# A nanobody against a Thiomicrorhabdus NlpE N-terminal domain-containing protein

Target sequence: MKKLLLSLAVLPMIFSQAISAKEVSLKFTNLKGMSCYSTAPVGCNSDKVADTKATYFRDAKGNEKLLYQSMEYEAFPSPAEGSASFAAVESNSDKGWAVMELITLDLVNKKVSIVGARSNSIYSKPVYQLFGDIEPVM

Starting nanobody (VHH): QVQLQESGGGLVQAGGSLRLSCAASGNIDIIHSVGWYRQAPGKEREFVAAIVRSGRTYYADSVKGRFTISRDNAKNTVYLQMNSLKPEDTAVYYCASGGNDYWGQGTQVTVSS

The predicted pose of the binder on its target:
């Protein structure tokens, strides 16, 4: 049995505002977790990130995007009602750096998770996982 | 290492213009994504503008139509052209790499009435 996945994915108040508006501002708060290194020394440390706004919007072609920390994330299809997933991949082989980051929103429970890795040609790569809360902004 | 250096701040009369520069050095190419932020005394730091890898630009509502962000890939530099400046634009302006991993030291912009 096929489920109608479109417009009904907006049951949370925040997501409902996103459908009716061009832009929706969110605030990610209490973001903390672990960052892990593969060298010097191998291991994990606690990490936390300052509270920061994220902006959800649809572009002119209707594609859903997230702007967070001055990076643009592309939406994935989300089969679960009340959830949303975004990813960014940026790299420069000449300068030897890469960023890969997944952001998942649980709009029902007002939770955000961020998983990613960052690298450059000189330093060990941090692999990180952060969890926090979503607060609406006006 | 990676360093970001803002320049171009100063004192200007209301209605005037300034151009800020954010120059990057080191092994990280920040010309792919850069954001400008500002912080006035006693206030939280706020987003001003961003240019992302695709070249798409984003602006806070308070600066739309007055500020323009641009990028010069050859110079590894991002610019913020600020026109029609108002006293409420007075702040320290910071640039940051995408993901907010690296920050400049800030440049003061003061707009007098």
């Amino acid at each position: 049995m096929k489920k109608l996945l479109l417009s009904l994915a907006v049951l949370p108040m925040i997501f409902s505002q996103a459908i009716s508006a061009k832009e929706v501002s969110l605030k990610f708060t209490n973001l903390k977790g672990m960052s892990c290194y593969s060298t010097a020394p191998v291991g994990c440390n606690s990490d936390k990130v300052a509270d920061t706004k994220a902006t959800y919007f649809r572009d002119a072609k209707g594609n859903e995007k997230l702007l967070y920390q001055s990076m643009e994330y592309e939406a994935f299809p989300s089969p679960a009602e009340g959830s949303a997933s975004f990813a960014a991949v940026e790299s420069n082989s000449d300068k030897g750096w890469a960023v890969m980051e997944l952001i998942t929103l649980d709009l029902v429970n007002k939770k955000v998770s961020i998983v990613g890795a960052r690298s450059n040609s000189i330093y060990s790569k941090p692999v990180y996982q952060l969890f926090g809360d979503i607060e609406p902004v006006m | 290492q990676v360093q970001l250096q803002e320049s171009g701040g100063g004192l200007v009369q209301a209605g005037g213009s300034l151009r800020l520069s954010c120059a990057a050095s080191g092994n990280i190419d920040i010309i792919h994504s850069v954001g400008w932020y500002r912080q006035a005394p006693g206030k939280e730091r706020e987003f001003v503008a961003a240019i992302v890898r695709s070249g798409r630009t984003y602006y806070a509502d308070s600066v739309k139509g007055r500020f323009t962000i641009s990028r010069d890939n050859a110079k590894n530099t991002v610019y913020l052209q600020m026109n029609s400046l108002k006293p409420e634009d007075t702040a320290v302006y910071y640039c940051a790499s995408g993901g907010n991993d690296y920050w400049g030291q800030g440049t003061q912009v003061t707009v007098s009435s």

The site on the target spans strands and loops. It offers nonpolar Phe57, Leu67, Met71 and Trp97, polar Gln69, Ser70 and Asn92, and charged Glu72, Glu90 and Arg118.

All structures and shifts in binding described here come from computation, not experiment. Each variant is built on and compared with the incumbent, the best design so far. Numbering runs sequentially along each chain, not by an antibody scheme, and residues belong to the binder unless assigned to the target.

## CDR1 and CDR2

Q: What does asparagine in place of Asp29 do in CDR1?

A: Predicted binding is about level, so the starting design stays. Aspartate hydrogen-bonds to target Asn92 and rests against target Lys95 and Trp97. The neutral amide keeps only the lysine contact, and the contacts do not explain why the losses cost so little.

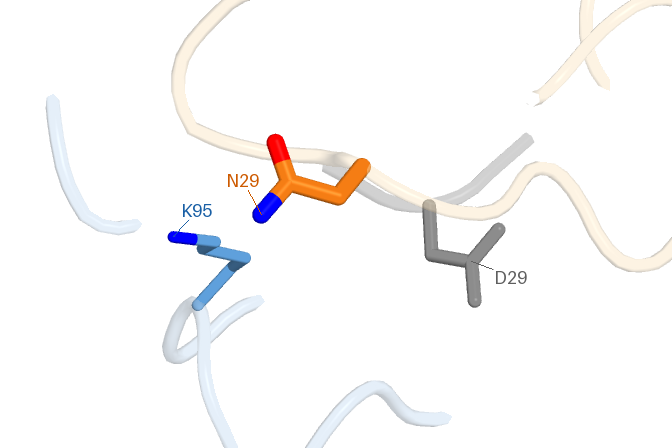
Asparagine (orange) in place of Asp29 (gray, overlaid on the new pose), beside target Lys95 (blue). Throughout, dashed lines are the polar contacts of just the one model drawn; a bond that most other predictions lack is treated as absent in the text.

Q: How does valine in place of Tyr58 fare in CDR2?

A: It underperforms badly in silico, with no reliable binding pose. Tyrosine lies against target Phe57 and Leu67 and hydrogen-bonds to target Glu72. Valine lacks the hydroxyl and is probably too short to cover that nonpolar patch.

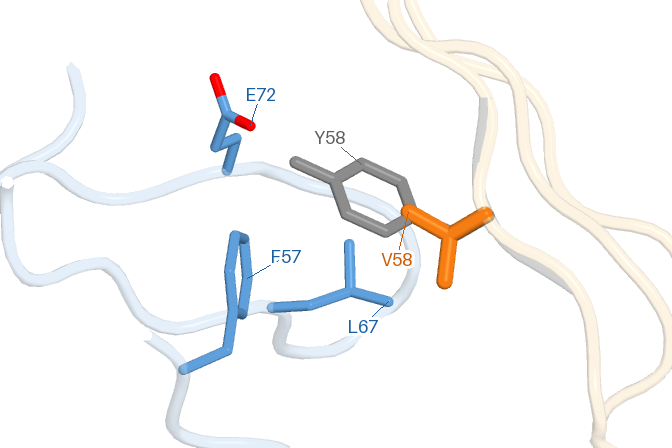
Valine in place of Tyr58, laid onto the earlier pose beside target Phe57, Leu67 and Glu72.

Q: What about arginine in place of both Asn27 in CDR1 and Val52 in CDR2?

A: The pair is predicted to impair binding severely, leaving the docking uncertain. In the incumbent, Asn27 meets target Ile122 and Val52 meets target Glu72. Arginine can pair with glutamate but may be too long here; neither change can be blamed alone.

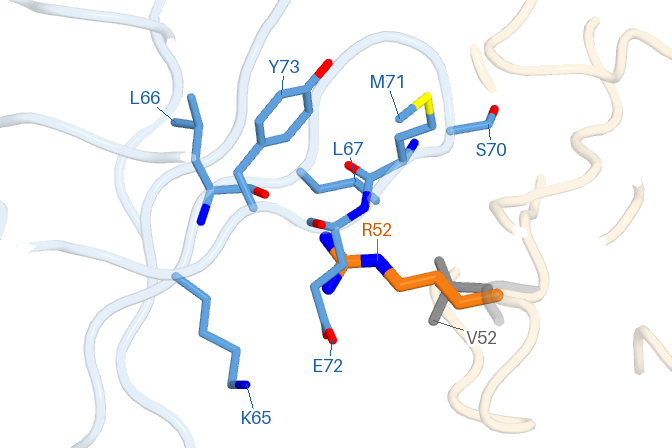
Arginine in place of Val52, laid onto the earlier pose near target Ser70, Met71 and Glu72.

## The CDR3 loop

Q: What follows from threonine in place of Asn100?

A: The variant is predicted to bind far more weakly and cannot be placed reliably. Asn100 sits against target Gln69. Threonine is also polar, but it branches next to the backbone and may fit this short loop less well.

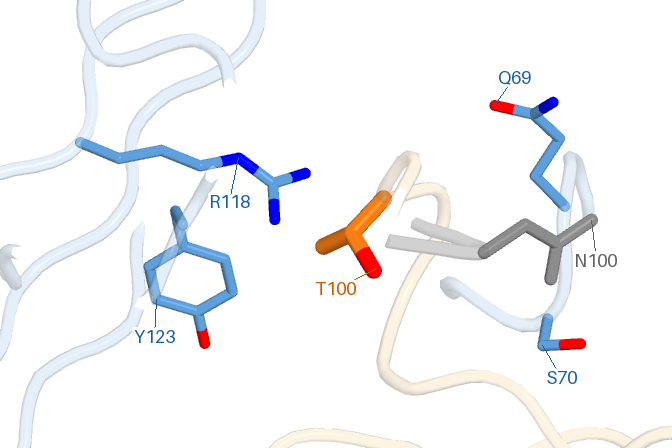
Threonine in place of Asn100, with target Gln69, Ser70, Arg118 and Tyr123.

Q: And tyrosine in place of Gly98?

A: Computed binding falls sharply, and no convincing complex emerges. Gly98 only grazes the target's Gln69, Ser70, Met71 and Arg118. Such light contact need not mean an empty pocket, and a large ring probably has no room.

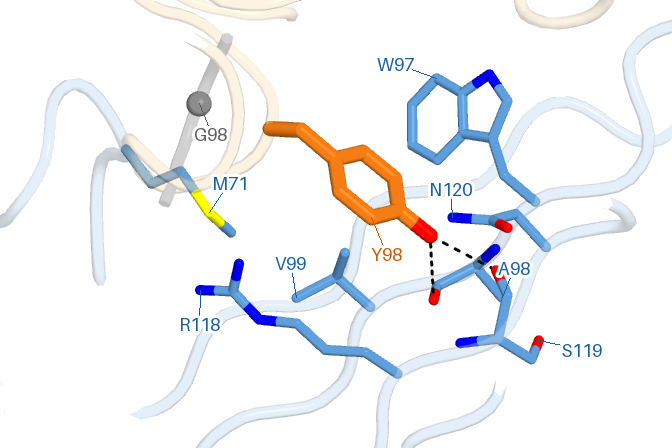
Tyrosine in place of Gly98, near target Met71, Trp97, Val99 and Arg118.

Q: What happens with glutamate in place of Gly99?

A: It underperforms by a wide margin in silico, with its pose unresolved. Gly99 forms a backbone-to-backbone hydrogen bond with target Gln69. That close approach may depend on glycine's small size or its unusual range of backbone angles.

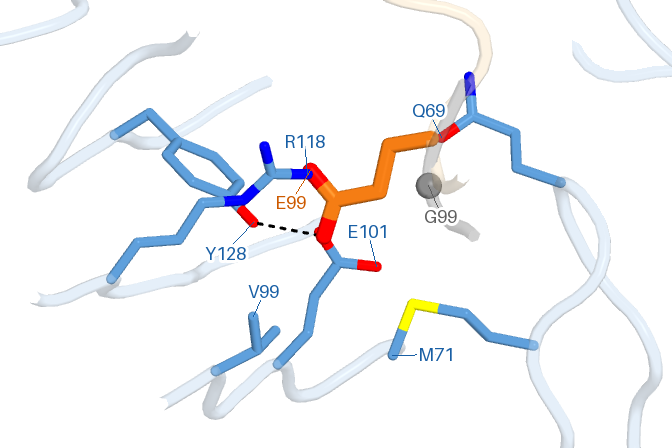
Glutamate in place of Gly99, near target Gln69, Met71, Glu101 and Arg118.

Q: How about valine in place of Gly98?

A: This is predicted to weaken binding greatly, and its contacts cannot be trusted. Since both valine and the much larger tyrosine lose heavily, the space beside target Ser70 and Met71 seems to admit little bulk, or the loop needs glycine's flexibility.

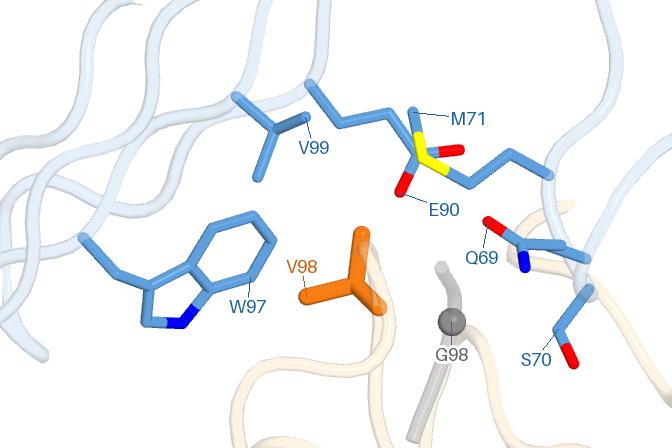
Valine in place of Gly98, near target Gln69, Ser70, Met71 and Trp97.

## Along CDR1

Q: What does threonine in place of Ile31 do?

A: It outperforms the starting design in silico and is carried forward. Isoleucine has no steady partner, whereas threonine brushes target Asn92, and neighbouring His32 gains contact with target Met71. A smaller, polar side chain may help the loop settle against the target.

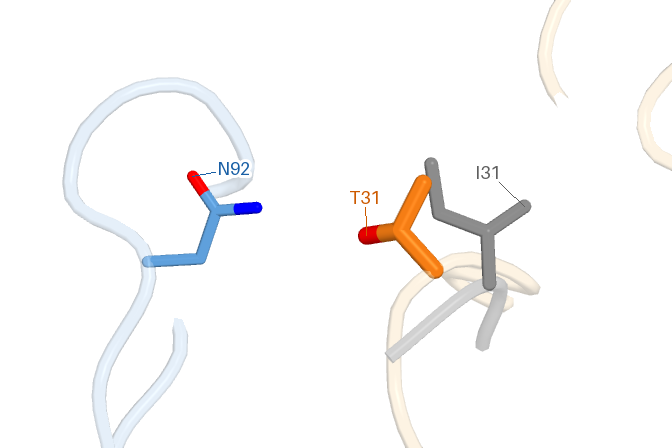
Threonine in place of Ile31, beside target Asn92.

Q: What is the effect of alanine in place of Gly35?

A: Binding is predicted to be much weaker, with no dependable pose. Gly35 lies just within reach of target Ser70. Even a methyl group may crowd that spot or disturb the nanobody's own packing.

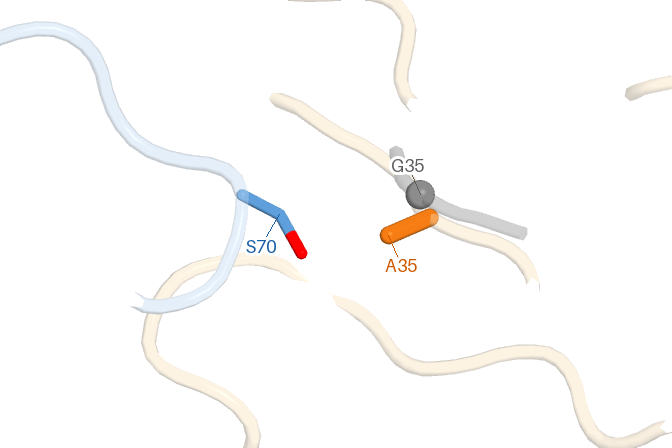
Alanine in place of Gly35, beside target Ser70.

Q: And methionine in place of Val34?

A: The variant is predicted to bind more tightly and becomes the incumbent, retaining Thr31. Both side chains only skim target Ser70, but adjacent Ser33 now leans on target Met71. Position 34 usually faces a nanobody's core, so the benefit may come from repositioning CDR1.

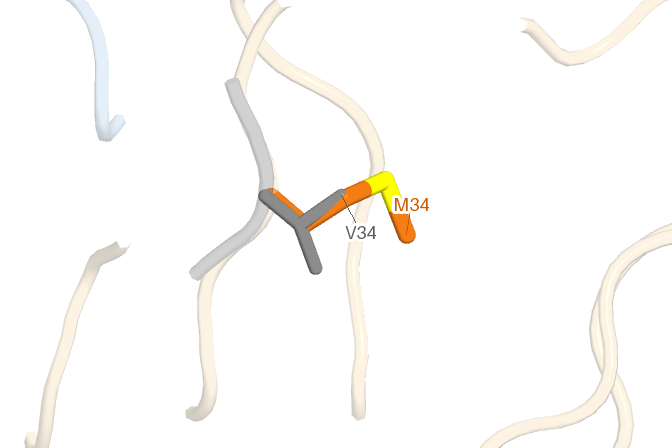
Methionine in place of Val34, with no target residue close enough to draw.

## Polar contacts of CDR1 and CDR3

Q: What comes of leucine in place of Ser33 together with tyrosine in place of Asn100?

A: Together they are predicted to impair binding heavily, and no clear arrangement results. Ser33 hydrogen-bonds to the backbone of target Ser70 and touches target Met71, while Asn100 meets target Gln69. Added bulk at either spot could hold the surfaces apart, but the effects are not separated.

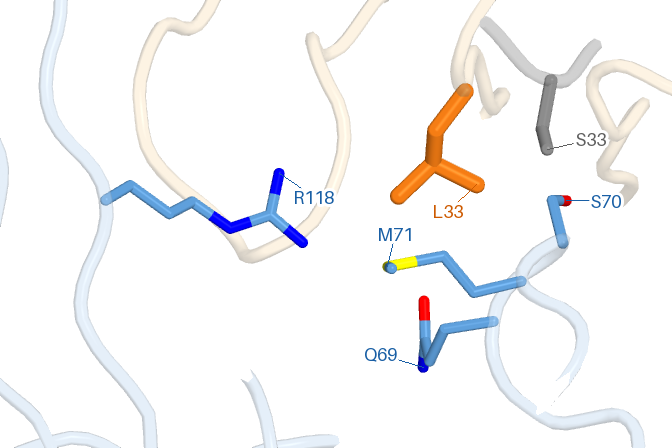
Leucine in place of Ser33, with target Gln69, Ser70, Met71 and Arg118.

Q: How does phenylalanine in place of Asp101 fare?

A: It falls far behind the incumbent in silico, without a credible docking. Asp101 forms a salt bridge with target Arg118 and lies against target Tyr123. An uncharged ring cannot make that bridge, which likely contributes to the loss.

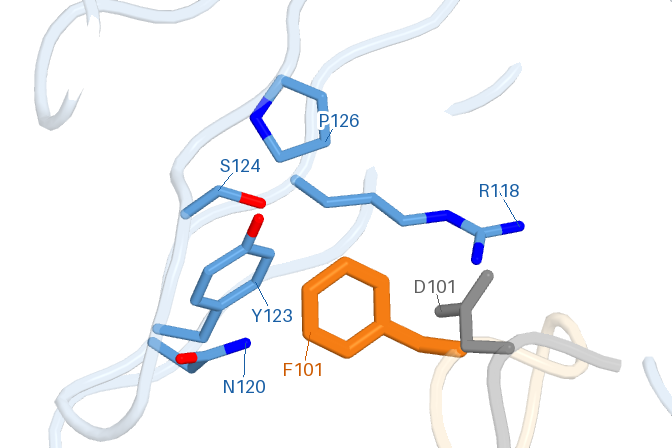
Phenylalanine in place of Asp101, near target Arg118, Asn120 and Tyr123.

## CDR2 and the surrounding loops

Q: What about threonine in place of Arg53 with isoleucine in place of Arg56, both in CDR2?

A: Predicted binding is essentially unchanged, and neither is kept. Arg53 rests on target Glu90 and hydrogen-bonds to the backbone of target Ser91; threonine bonds to that glutamate instead. Ile56 gives up a salt bridge with target Glu72 but also removes a positive charge near target Lys65. Gains and losses may cancel.

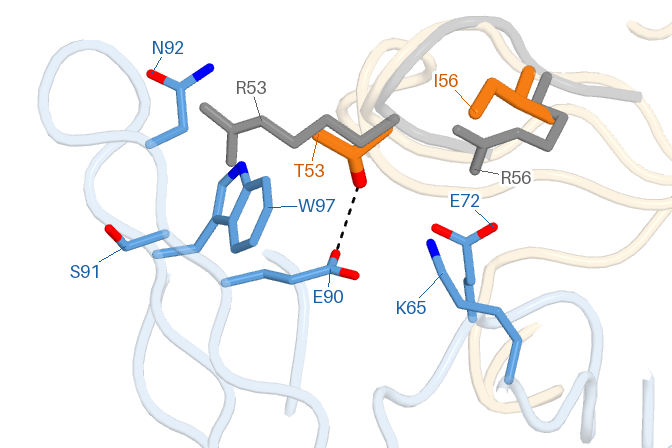
Threonine in place of Arg53 and isoleucine in place of Arg56, near target Lys65, Glu72, Glu90 and Ser91.

Q: What does phenylalanine in place of Tyr58 do?

A: It is predicted to bind more weakly. The ring still covers target Phe57 and Leu67, but the hydrogen bond to target Glu72 goes with the hydroxyl. Ser33 also loses target Met71, and framework Tyr37 loses its bond to the backbone of target Ser70. New contacts, Arg53 with target Trp97 and Arg56 with target Phe57, apparently do not compensate.

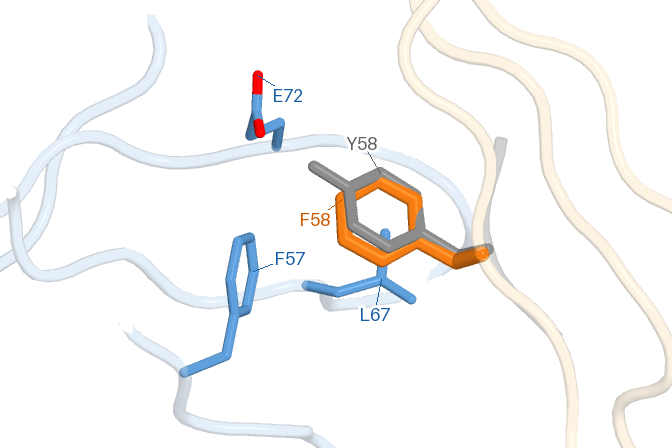
Phenylalanine in place of Tyr58, with target Phe57, Leu67 and Glu72.

Q: What happens with tyrosine in place of Arg53 plus isoleucine in place of Tyr102 in CDR3?

A: The pair is predicted to improve binding, and both changes join the incumbent. Tyr53 keeps arginine's contact with target Glu90 and its bond to the backbone of target Ser91, while also lying against that serine. Ser33 gains hydrogen bonds to target Glu90, and Val52 reaches target Met71.

Ile102 has no steady partner, giving up tyrosine's packing and hydrogen bonds to the backbone at target Ile122 and Tyr123. Also lost are Asp29's contact with target Lys95, Ser33's bond to target Ser70, and Glu44's salt bridge with target Lys27. This variant alone cannot apportion the credit.

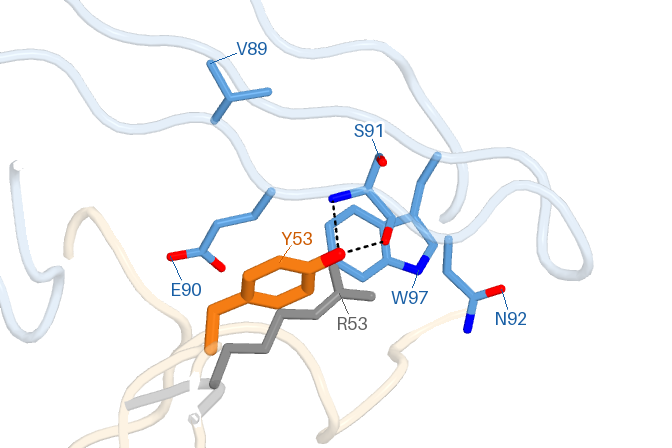
Tyrosine in place of Arg53, near target Val89, Glu90, Ser91 and Trp97.

Q: How do arginine in place of Ile28 in CDR1 and aspartate in place of Ala50 in CDR2 fare together?

A: They underperform severely in silico, and the binding mode is left in doubt. Ile28 has no consistent target contact, while Ala50 sits against target Ser70. Burying a charge there could be costly, though the arginine may also contribute.

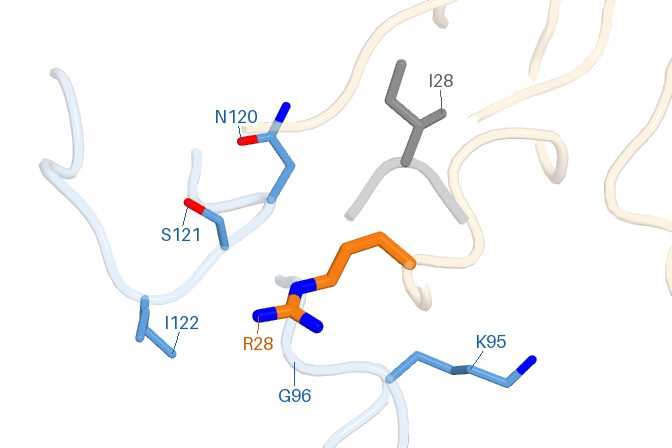
Arginine in place of Ile28, near target Lys95, Asn120 and Ile122.

Q: What about lysine in place of Asn100 in CDR3?

A: It is predicted to impair binding and is not kept. Lysine rests against target Gln69 just as asparagine does, so the contacts do not explain the decline. Taken with threonine's result, this suggests that the compact amide fits particularly well.

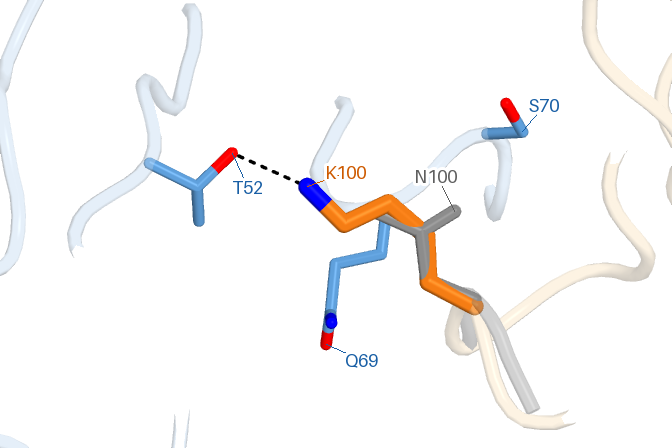
Lysine in place of Asn100, with target Thr52, Gln69 and Ser70.

Q: What does arginine in place of Tyr53 do, with Ile102 retained?

A: This reversal underperforms in silico, so Tyr53 stays. Arginine still meets target Glu90 but loses target Ser91. Ser33 trades its bonds to target Glu90 for the backbone of target Ser70, Val52 leaves target Met71, and Asp29 regains target Lys95. This isolates a predicted benefit of Tyr53, whose flat ring may seat the loops better against the strand. Whether Ile102 helps remains unknown.

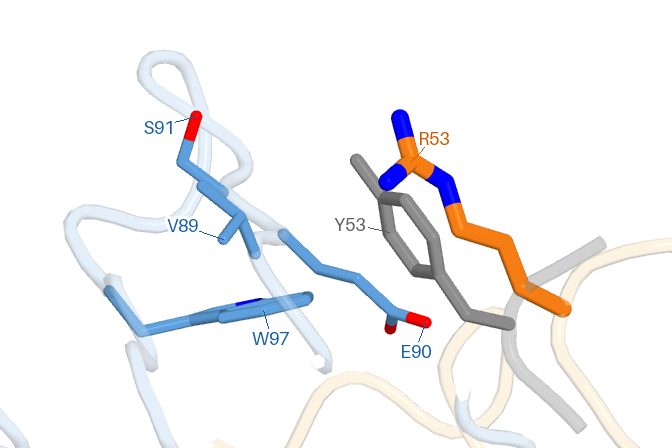
Arginine in place of Tyr53, with target Val89, Glu90, Ser91 and Trp97.

## The whole interface

The best design carries Thr31, Met34, Tyr53 and Ile102. It is predicted to bind far more tightly than the start, with a confidently modelled interface.

Final sequence: QVQLQESGGGLVQAGGSLRLSCAASGNIDITHSMGWYRQAPGKEREFVAAIVYSGRTYYADSVKGRFTISRDNAKNTVYLQMNSLKPEDTAVYYCASGGNDIWGQGTQVTVSS

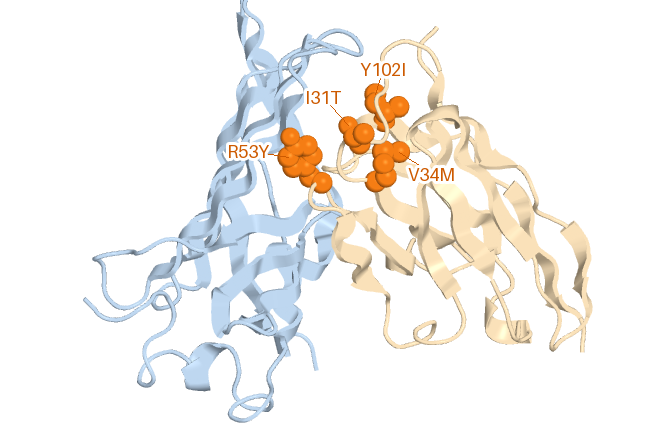
The final complex, with the target pale blue, the binder pale orange and the changed side chains as orange spheres.

In CDR2, the predictions favor tyrosine at two positions. Tyr58 offers a ring to target Phe57 and Leu67 and a hydroxyl to target Glu72, while Tyr53 lies along target Glu90 and Ser91. Framework Tyr37 and Phe47, never varied, meet target Ser70 and Leu67.

In CDR1, they favor small, polar Thr31 and flexible, nonpolar Met34, which seem to help His32 and Ser33 reach target Met71. In CDR3, they favor glycines at 98 and 99, asparagine at 100 beside target Gln69, and aspartate at 101, which in the final model pairs with target Arg118 and Lys125.

They argue against adding side chains at Gly35, Gly98 or Gly99, removing the hydroxyl of Tyr58, or trading the charge of Asp101 for a nonpolar ring. Bulk at 33 and charge at 50 or 52 also look risky, though that evidence comes only from paired changes.